User: The target is O-acetyl-ADP-ribose deacetylase: MTRRLPHDARKRGASDRLQVVLDDLTMMNVDAIVNAANETMLGGGGVDGAIHRWAGRELLEACRAVPEVRPGIRCPTGEARITPGFRLSARYVIHTVGPIWHGGQRREPELLASCYRKSLALAREYGLRSIAFPAISCGAYGFPLERAAKIAVREARAFLARDTTLERVLLVAFDDTVHSALRQAATISSSAKKGSD

The starting minibinder, 89 residues long, is: NSSLPGLEGPRGRRIEEALRALFRYTEYADQVDNPNFKGPFSKKHVRAILEFADDPKFIEAAKKYLTPEDYEKGKKIIEYFRRMVAARQ

The two are predicted to dock like this:
């Protein structure tokens, strides 16, 4: 789906406000982009490195100012924090820390779901109308892609079913593999009306 | 500001998109010589990067906005993409 013009979100259902796109998260013209951060919030590789690269040094300074809740930890896994977007097109960056995958027995699915919930809650708190997510935990953190995609779609749709203030939630894939997984999760969820397991 | 200085306008925007995609791929520069490596390289990005690889504005922006290390990694990625496209015939 190409870029849409602003329009009245009160006339759109939850599924119309959730979009899967193949694009560069750091160039998205939205109120907030979500950073797949680590618990220090002081930068890393992947999308985190790109966000820091293009936001400018002020982003790192803002992240350093976020209070540590424990030594070396500014944002515990499953939580979210917000900073300005500085030189990014986005007005804000919402930093969230997804789980490292250890096989699924360390509450990784629940922690990943919490990343989406906490990030969306911050978007509501700040009165934001659009938010764009990367595929949290699907890079070096190793979360199985299809499972992560289902969680992302489920949590975004659950939020949009109860919230009318967000006009757009974008699930942004950097590559075709992630894009296909997100589209599949969005298609299966929207069309599955039969009893399931 | 939404655009990088010096890359205004529609063509400058496309150059910026290619540069940002190239930056995302620099982390794979040490892996592309491994014949078993399957990079997560999008066809869209490969085409965009190769379209601008020899463009003076792209080269200037890469030198300006990437660290020297990432600039060298970017050149290695571009060389790899050229070999990959050439092998398809």

Where do they meet?

Advisor: The target offers helical residues, including T26, M27, V47, A50, R53 and W54, alongside strand residue L22 and loops carrying D23, G46, F174 and D175. The binder mainly uses helix 1, supported by its H45 in helix 2 and Y65 in helix 3. All structures and binding effects here are a prediction model's plausible guesses, not measurements.

User: What does Y25→S + K44→M do to the binder in the first round?

Advisor: Predicted binding is reduced, so the start remains the running best. In helix 1, Y25 rests against target F174, whereas serine finds no lasting partner. In helix 2, M44 packs against target L22, which lysine only grazed, and binder K43 gains a backbone hydrogen bond to target D176. Losing the aromatic contact may outweigh these gains, though neither substitution is tested alone.

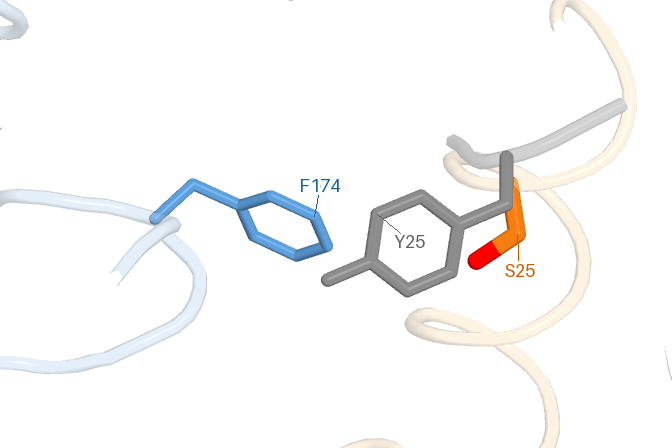
Y25→S beside target F174, with the old side chain gray, the new one orange and target residues blue. Throughout, dashed lines are the polar contacts of just the one model drawn; only those that persist from model to model count as bonds in the text.

User: What about Y25→F + H45→E?

Advisor: It ranks far worse. Binder Y25 and H45 both lean on target F174, but the variant cannot be placed reliably, so its contacts are unknown. Phenylalanine keeps a ring, which makes a charged glutamate beside that hydrophobic residue a plausible culprit, although the missing tyrosine hydroxyl could matter too.

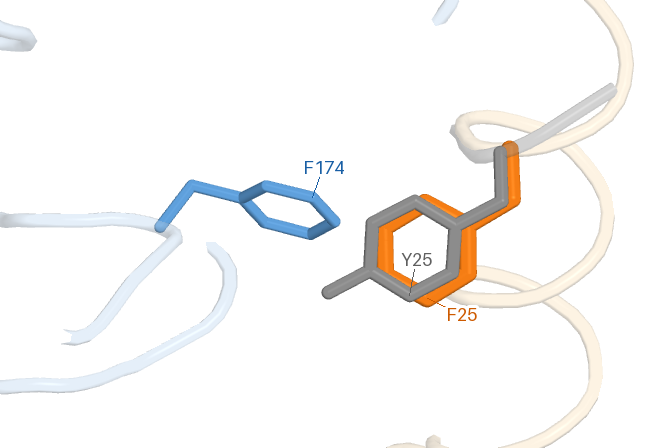
Y25→F near target F174, with the variant laid onto the earlier design's pose.

User: How does R24→I + P40→N fare?

Advisor: Predicted affinity decreases sharply. Helix 1's R24 lies against target V47, A50 and F174, and the shorter, branched isoleucine loses V47. In a binder loop, N40 hydrogen bonds to target D175 and T177, where proline only brushed D175. Lost reach or a more flexible loop might cost more than those bonds return.

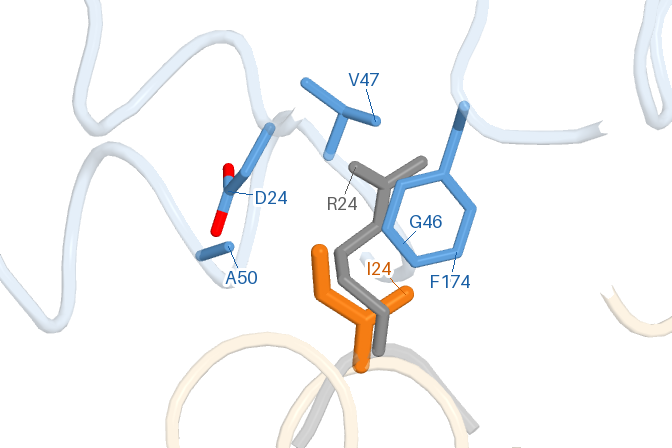
R24→I among target D24, G46, V47, A50 and F174.

User: And R20→Y?

Advisor: The predicted effect is strongly negative. From helix 1, R20 hydrogen bonds to target T26, including its backbone, and packs against target M27 and W54. Tyrosine yields no trustworthy binding arrangement. A rigid ring probably cannot reproduce arginine's combination of a flexible stem for packing and a tip that donates several hydrogen bonds.

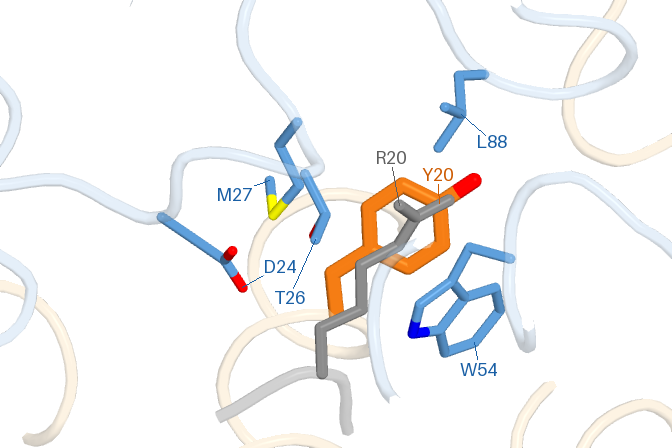
R20→Y with target D24, T26, M27, W54 and L88.

User: What happens with S42→M?

Advisor: Predicted binding is improved, and this becomes the running best. Serine in this binder loop only skims target F174, D175 and D176. Methionine settles against target L22 and D175, suggesting that a longer, nonpolar side chain covers surface that serine cannot reach. The gain comes even though binder R24 loses contact with target V47.

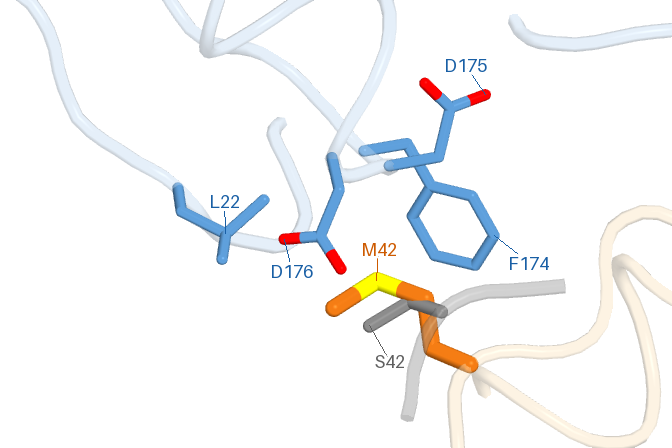
S42→M beside target L22, F174, D175 and D176.

User: Building on that, what does M42→Y + Y65→R give?

Advisor: This pair ranks far worse, so M42 stays. In the running best, M42 touches target L22 and D175, while helix 3's Y65 lies against target W54 and makes a backbone hydrogen bond to target R53. No dependable pose emerges for the variant. Tyrosine may fit the loop poorly, or arginine may be a poor replacement for the ring at 65, but the effects cannot be separated.

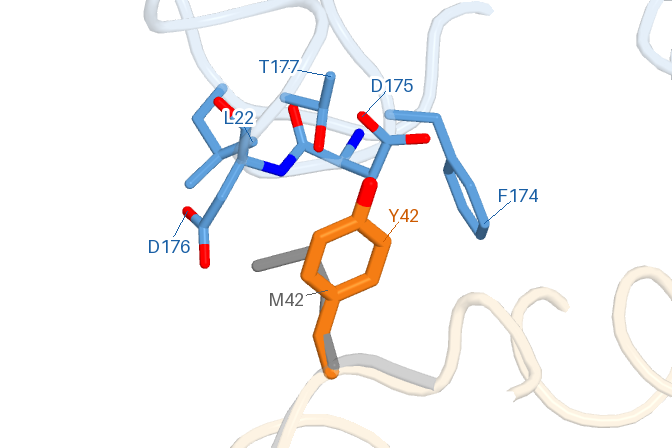
M42→Y laid onto the earlier design's pose, near target L22, F174, D175, D176 and T177.

User: How about N1→Q + E17→R?

Advisor: Predicted affinity increases, and both substitutions join M42 in the running best. In helix 1, R17 keeps glutamate's contact with target M27 and adds a salt bridge to target D23. Binder R24 also regains target V47. At the binder's tip, N1 had no stable partner and Q1 merely grazes target S89. The new charge pairing seems the likelier cause, though it is not isolated.

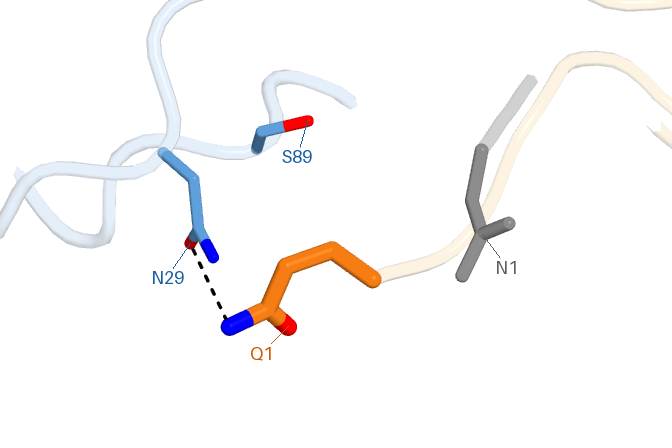
N1→Q near target N29 and S89, with the old binder laid onto the new pose.

User: What does R24→K do?

Advisor: It ranks worse than the running best. Arginine contacts target V47 and F174, while lysine keeps F174 but trades V47 for A50. Both are positive, so charge alone seems insufficient, and arginine's longer reach and flat tip may suit this nonpolar patch better.

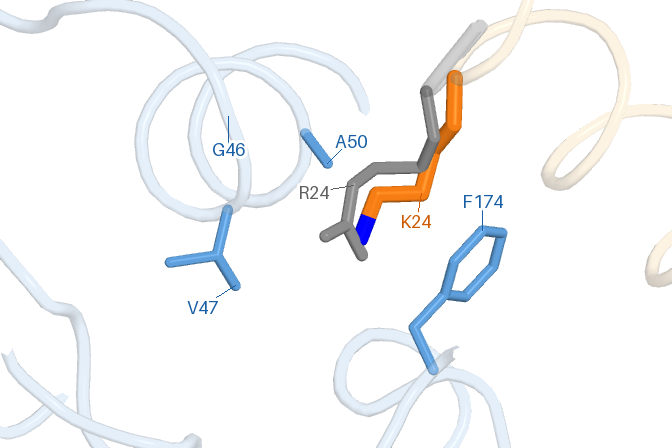
R24→K among target G46, V47, A50 and F174.

User: And E16→I?

Advisor: The predicted effect is negative, and E16 is retained. Either side chain at this helix 1 position lies against target M27, so the more hydrophobic isoleucine picks up no new partner. Elsewhere, binder E27 loses its hydrogen bond to the backbone of target G46, but the contacts do not clearly explain the decline.

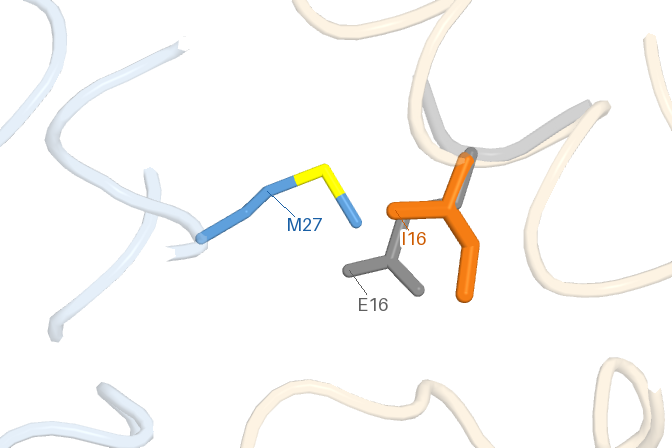
E16→I beside target M27.

User: What comes of R20→P + F23→A?

Advisor: Predicted binding is greatly reduced, and the variant has no reliable placement. The substitutions remove both the arginine that bonds to target T26 and the helix 1 ring that covers target G49, A50, R53 and W54. Proline also tends to break helices, and alanine is too small to replace a ring. Any of these could contribute.

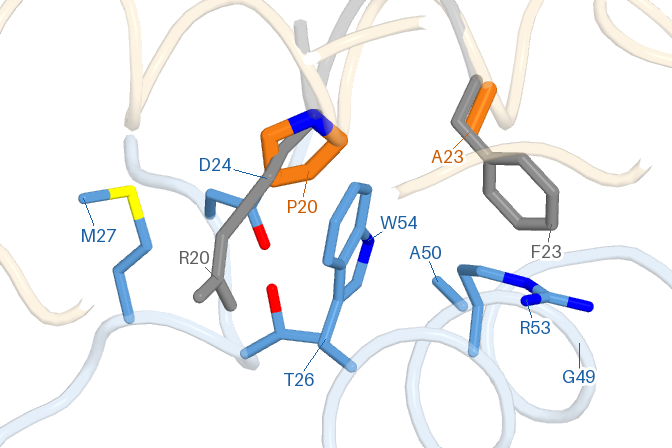
R20→P + F23→A laid onto the earlier design's pose, with target T26, M27, G49, A50, R53 and W54.

User: How does R17→N + M42→D compare?

Advisor: It ranks far worse. N17 still touches target M27 but lacks the salt bridge to target D23. D42 keeps target D175, gives up L22 and bonds to the backbone of D176, placing its own negative charge near that aspartate. Binder K44 gains a salt bridge to target D176, but binder R20 and E27 lose their bonds to the target backbone. Poorer charge matching and lost nonpolar packing probably both hurt.

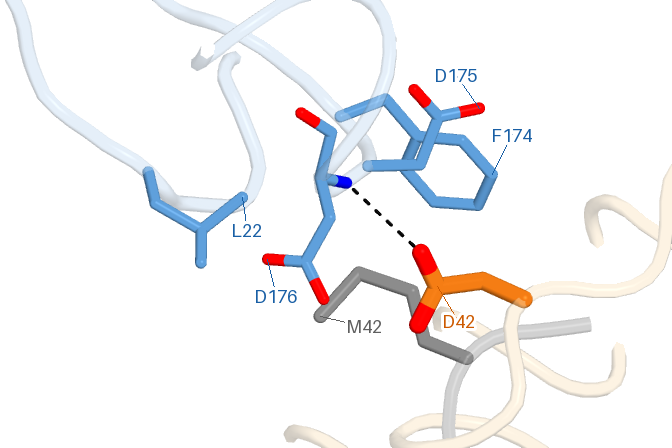
M42→D beside target L22, F174, D175 and D176.

User: What about R20→F + R24→M?

Advisor: There is a large decrease in predicted affinity. F20 spreads over target D24, T26, A50, W54 and F174, but cannot make arginine's hydrogen bonds to T26. M24 keeps target V47 and F174 and adds G46. Target W54 loses binder F23 and Y65 while gaining E16. Binder R17 gains a salt bridge to target D24, and binder E27 loses its bond to target G46. The new contacts apparently do not compensate for the disrupted ones.

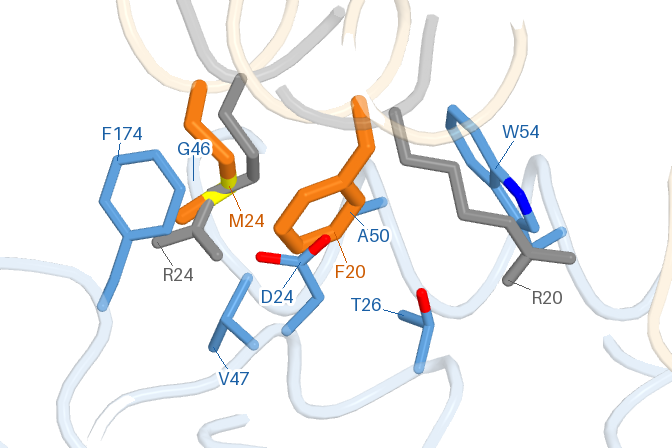
R20→F + R24→M among target D24, T26, G46, V47, A50, W54 and F174.

User: What does a round with L4→A show?

Advisor: Predicted binding is essentially unchanged, and the running best keeps L4. This leucine in the binder's opening loop touches target W54, while alanine makes no persistent contact. The bond from binder E27 to target G46 disappears too, suggesting that neither interaction is essential.

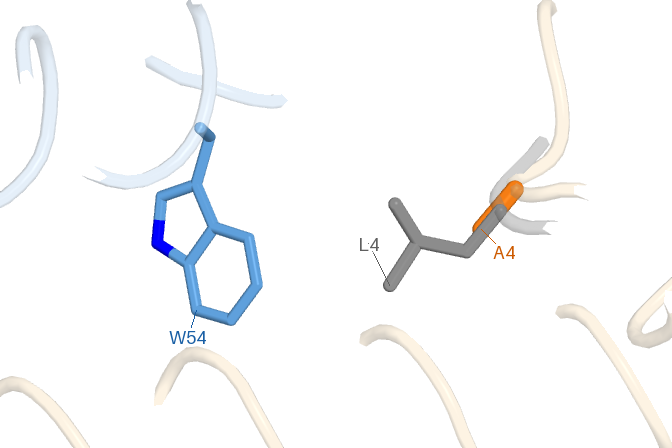
L4→A near target W54.

User: And R17→Y?

Advisor: The predicted effect is large and negative. Tyrosine packs against target D23 and M27, but replaces the D23 salt bridge with a hydrogen bond. The binder shifts: its A21 meets target M27 and its R24 forms a salt bridge with target D24, while its E16 leaves M27 and its R20 loses the bonds to target T26. Arginine at 17 may therefore help hold helix 1 in position.

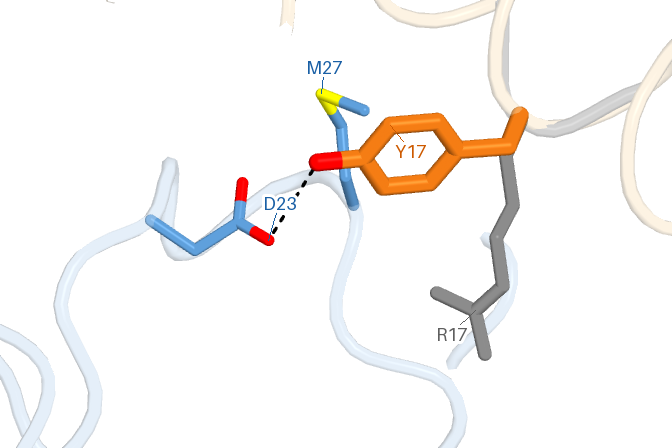
R17→Y beside target D23 and M27, with the old binder laid onto the new pose.

User: How does E16→W + E27→S turn out?

Advisor: Predicted binding is much reduced, so neither is kept. W16 lies against target W54 instead of M27. Farther along helix 1, S27 has no lasting contact where glutamate bonded to the backbone of target G46, and binder R24 loses target V47. Tryptophan may crowd an already well-covered spot, though its share of the loss is unknown.

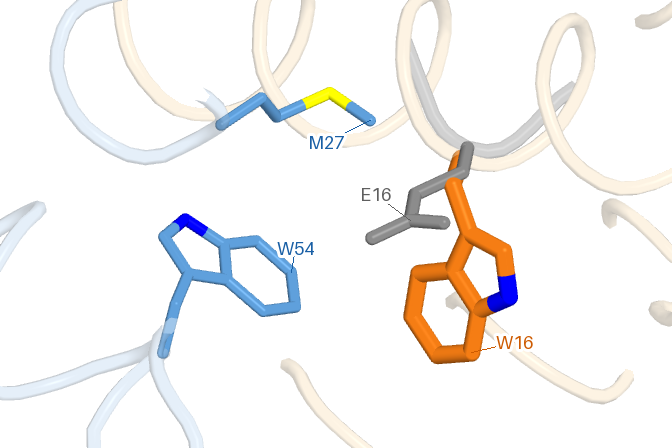
E16→W near target M27 and W54.

User: Which design is best overall?

Advisor: The one carrying N1→Q + E17→R + S42→M, which ranks far better than the start and has a confidently predicted interface.

Its sequence is: QSSLPGLEGPRGRRIERALRALFRYTEYADQVDNPNFKGPFMKKHVRAILEFADDPKFIEAAKKYLTPEDYEKGKKIIEYFRRMVAARQ

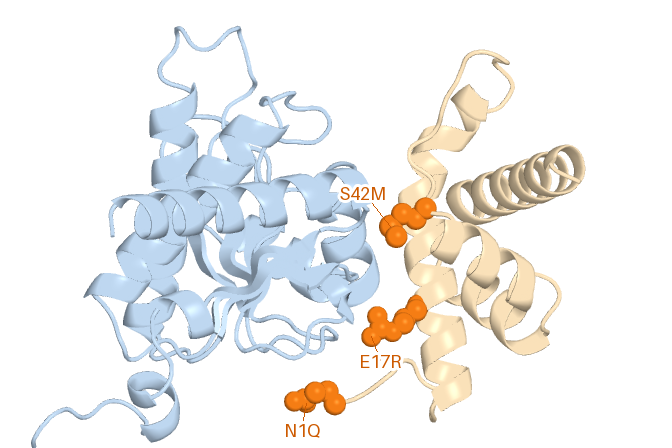
The whole final complex, with the target pale blue, the binder pale orange and side chains that differ from the start as orange spheres.

User: What does this target want from a binder?

Advisor: The predictions favor a helix that combines packing with well-placed arginines: binder R20 bonding to target T26, R17 pairing with target D23, and R24 reaching across target V47 and F174. The best design keeps rings around them, with binder F23 and Y65 on target W54, and binder Y25 and H45 on target F174, although these are only changed in paired substitutions. At binder position 42, flexible, nonpolar methionine is favored for reaching target L22. Binder position 16 does better with glutamate than isoleucine, while position 4 tolerates alanine.

The predictions disfavor aromatic replacements at binder positions 17 and 20, and shorter side chains at 24, even lysine. Less certainly, they argue against proline in helix 1 and against acidic residues at binder positions 42 and 45, near the target's F174, D175 and D176.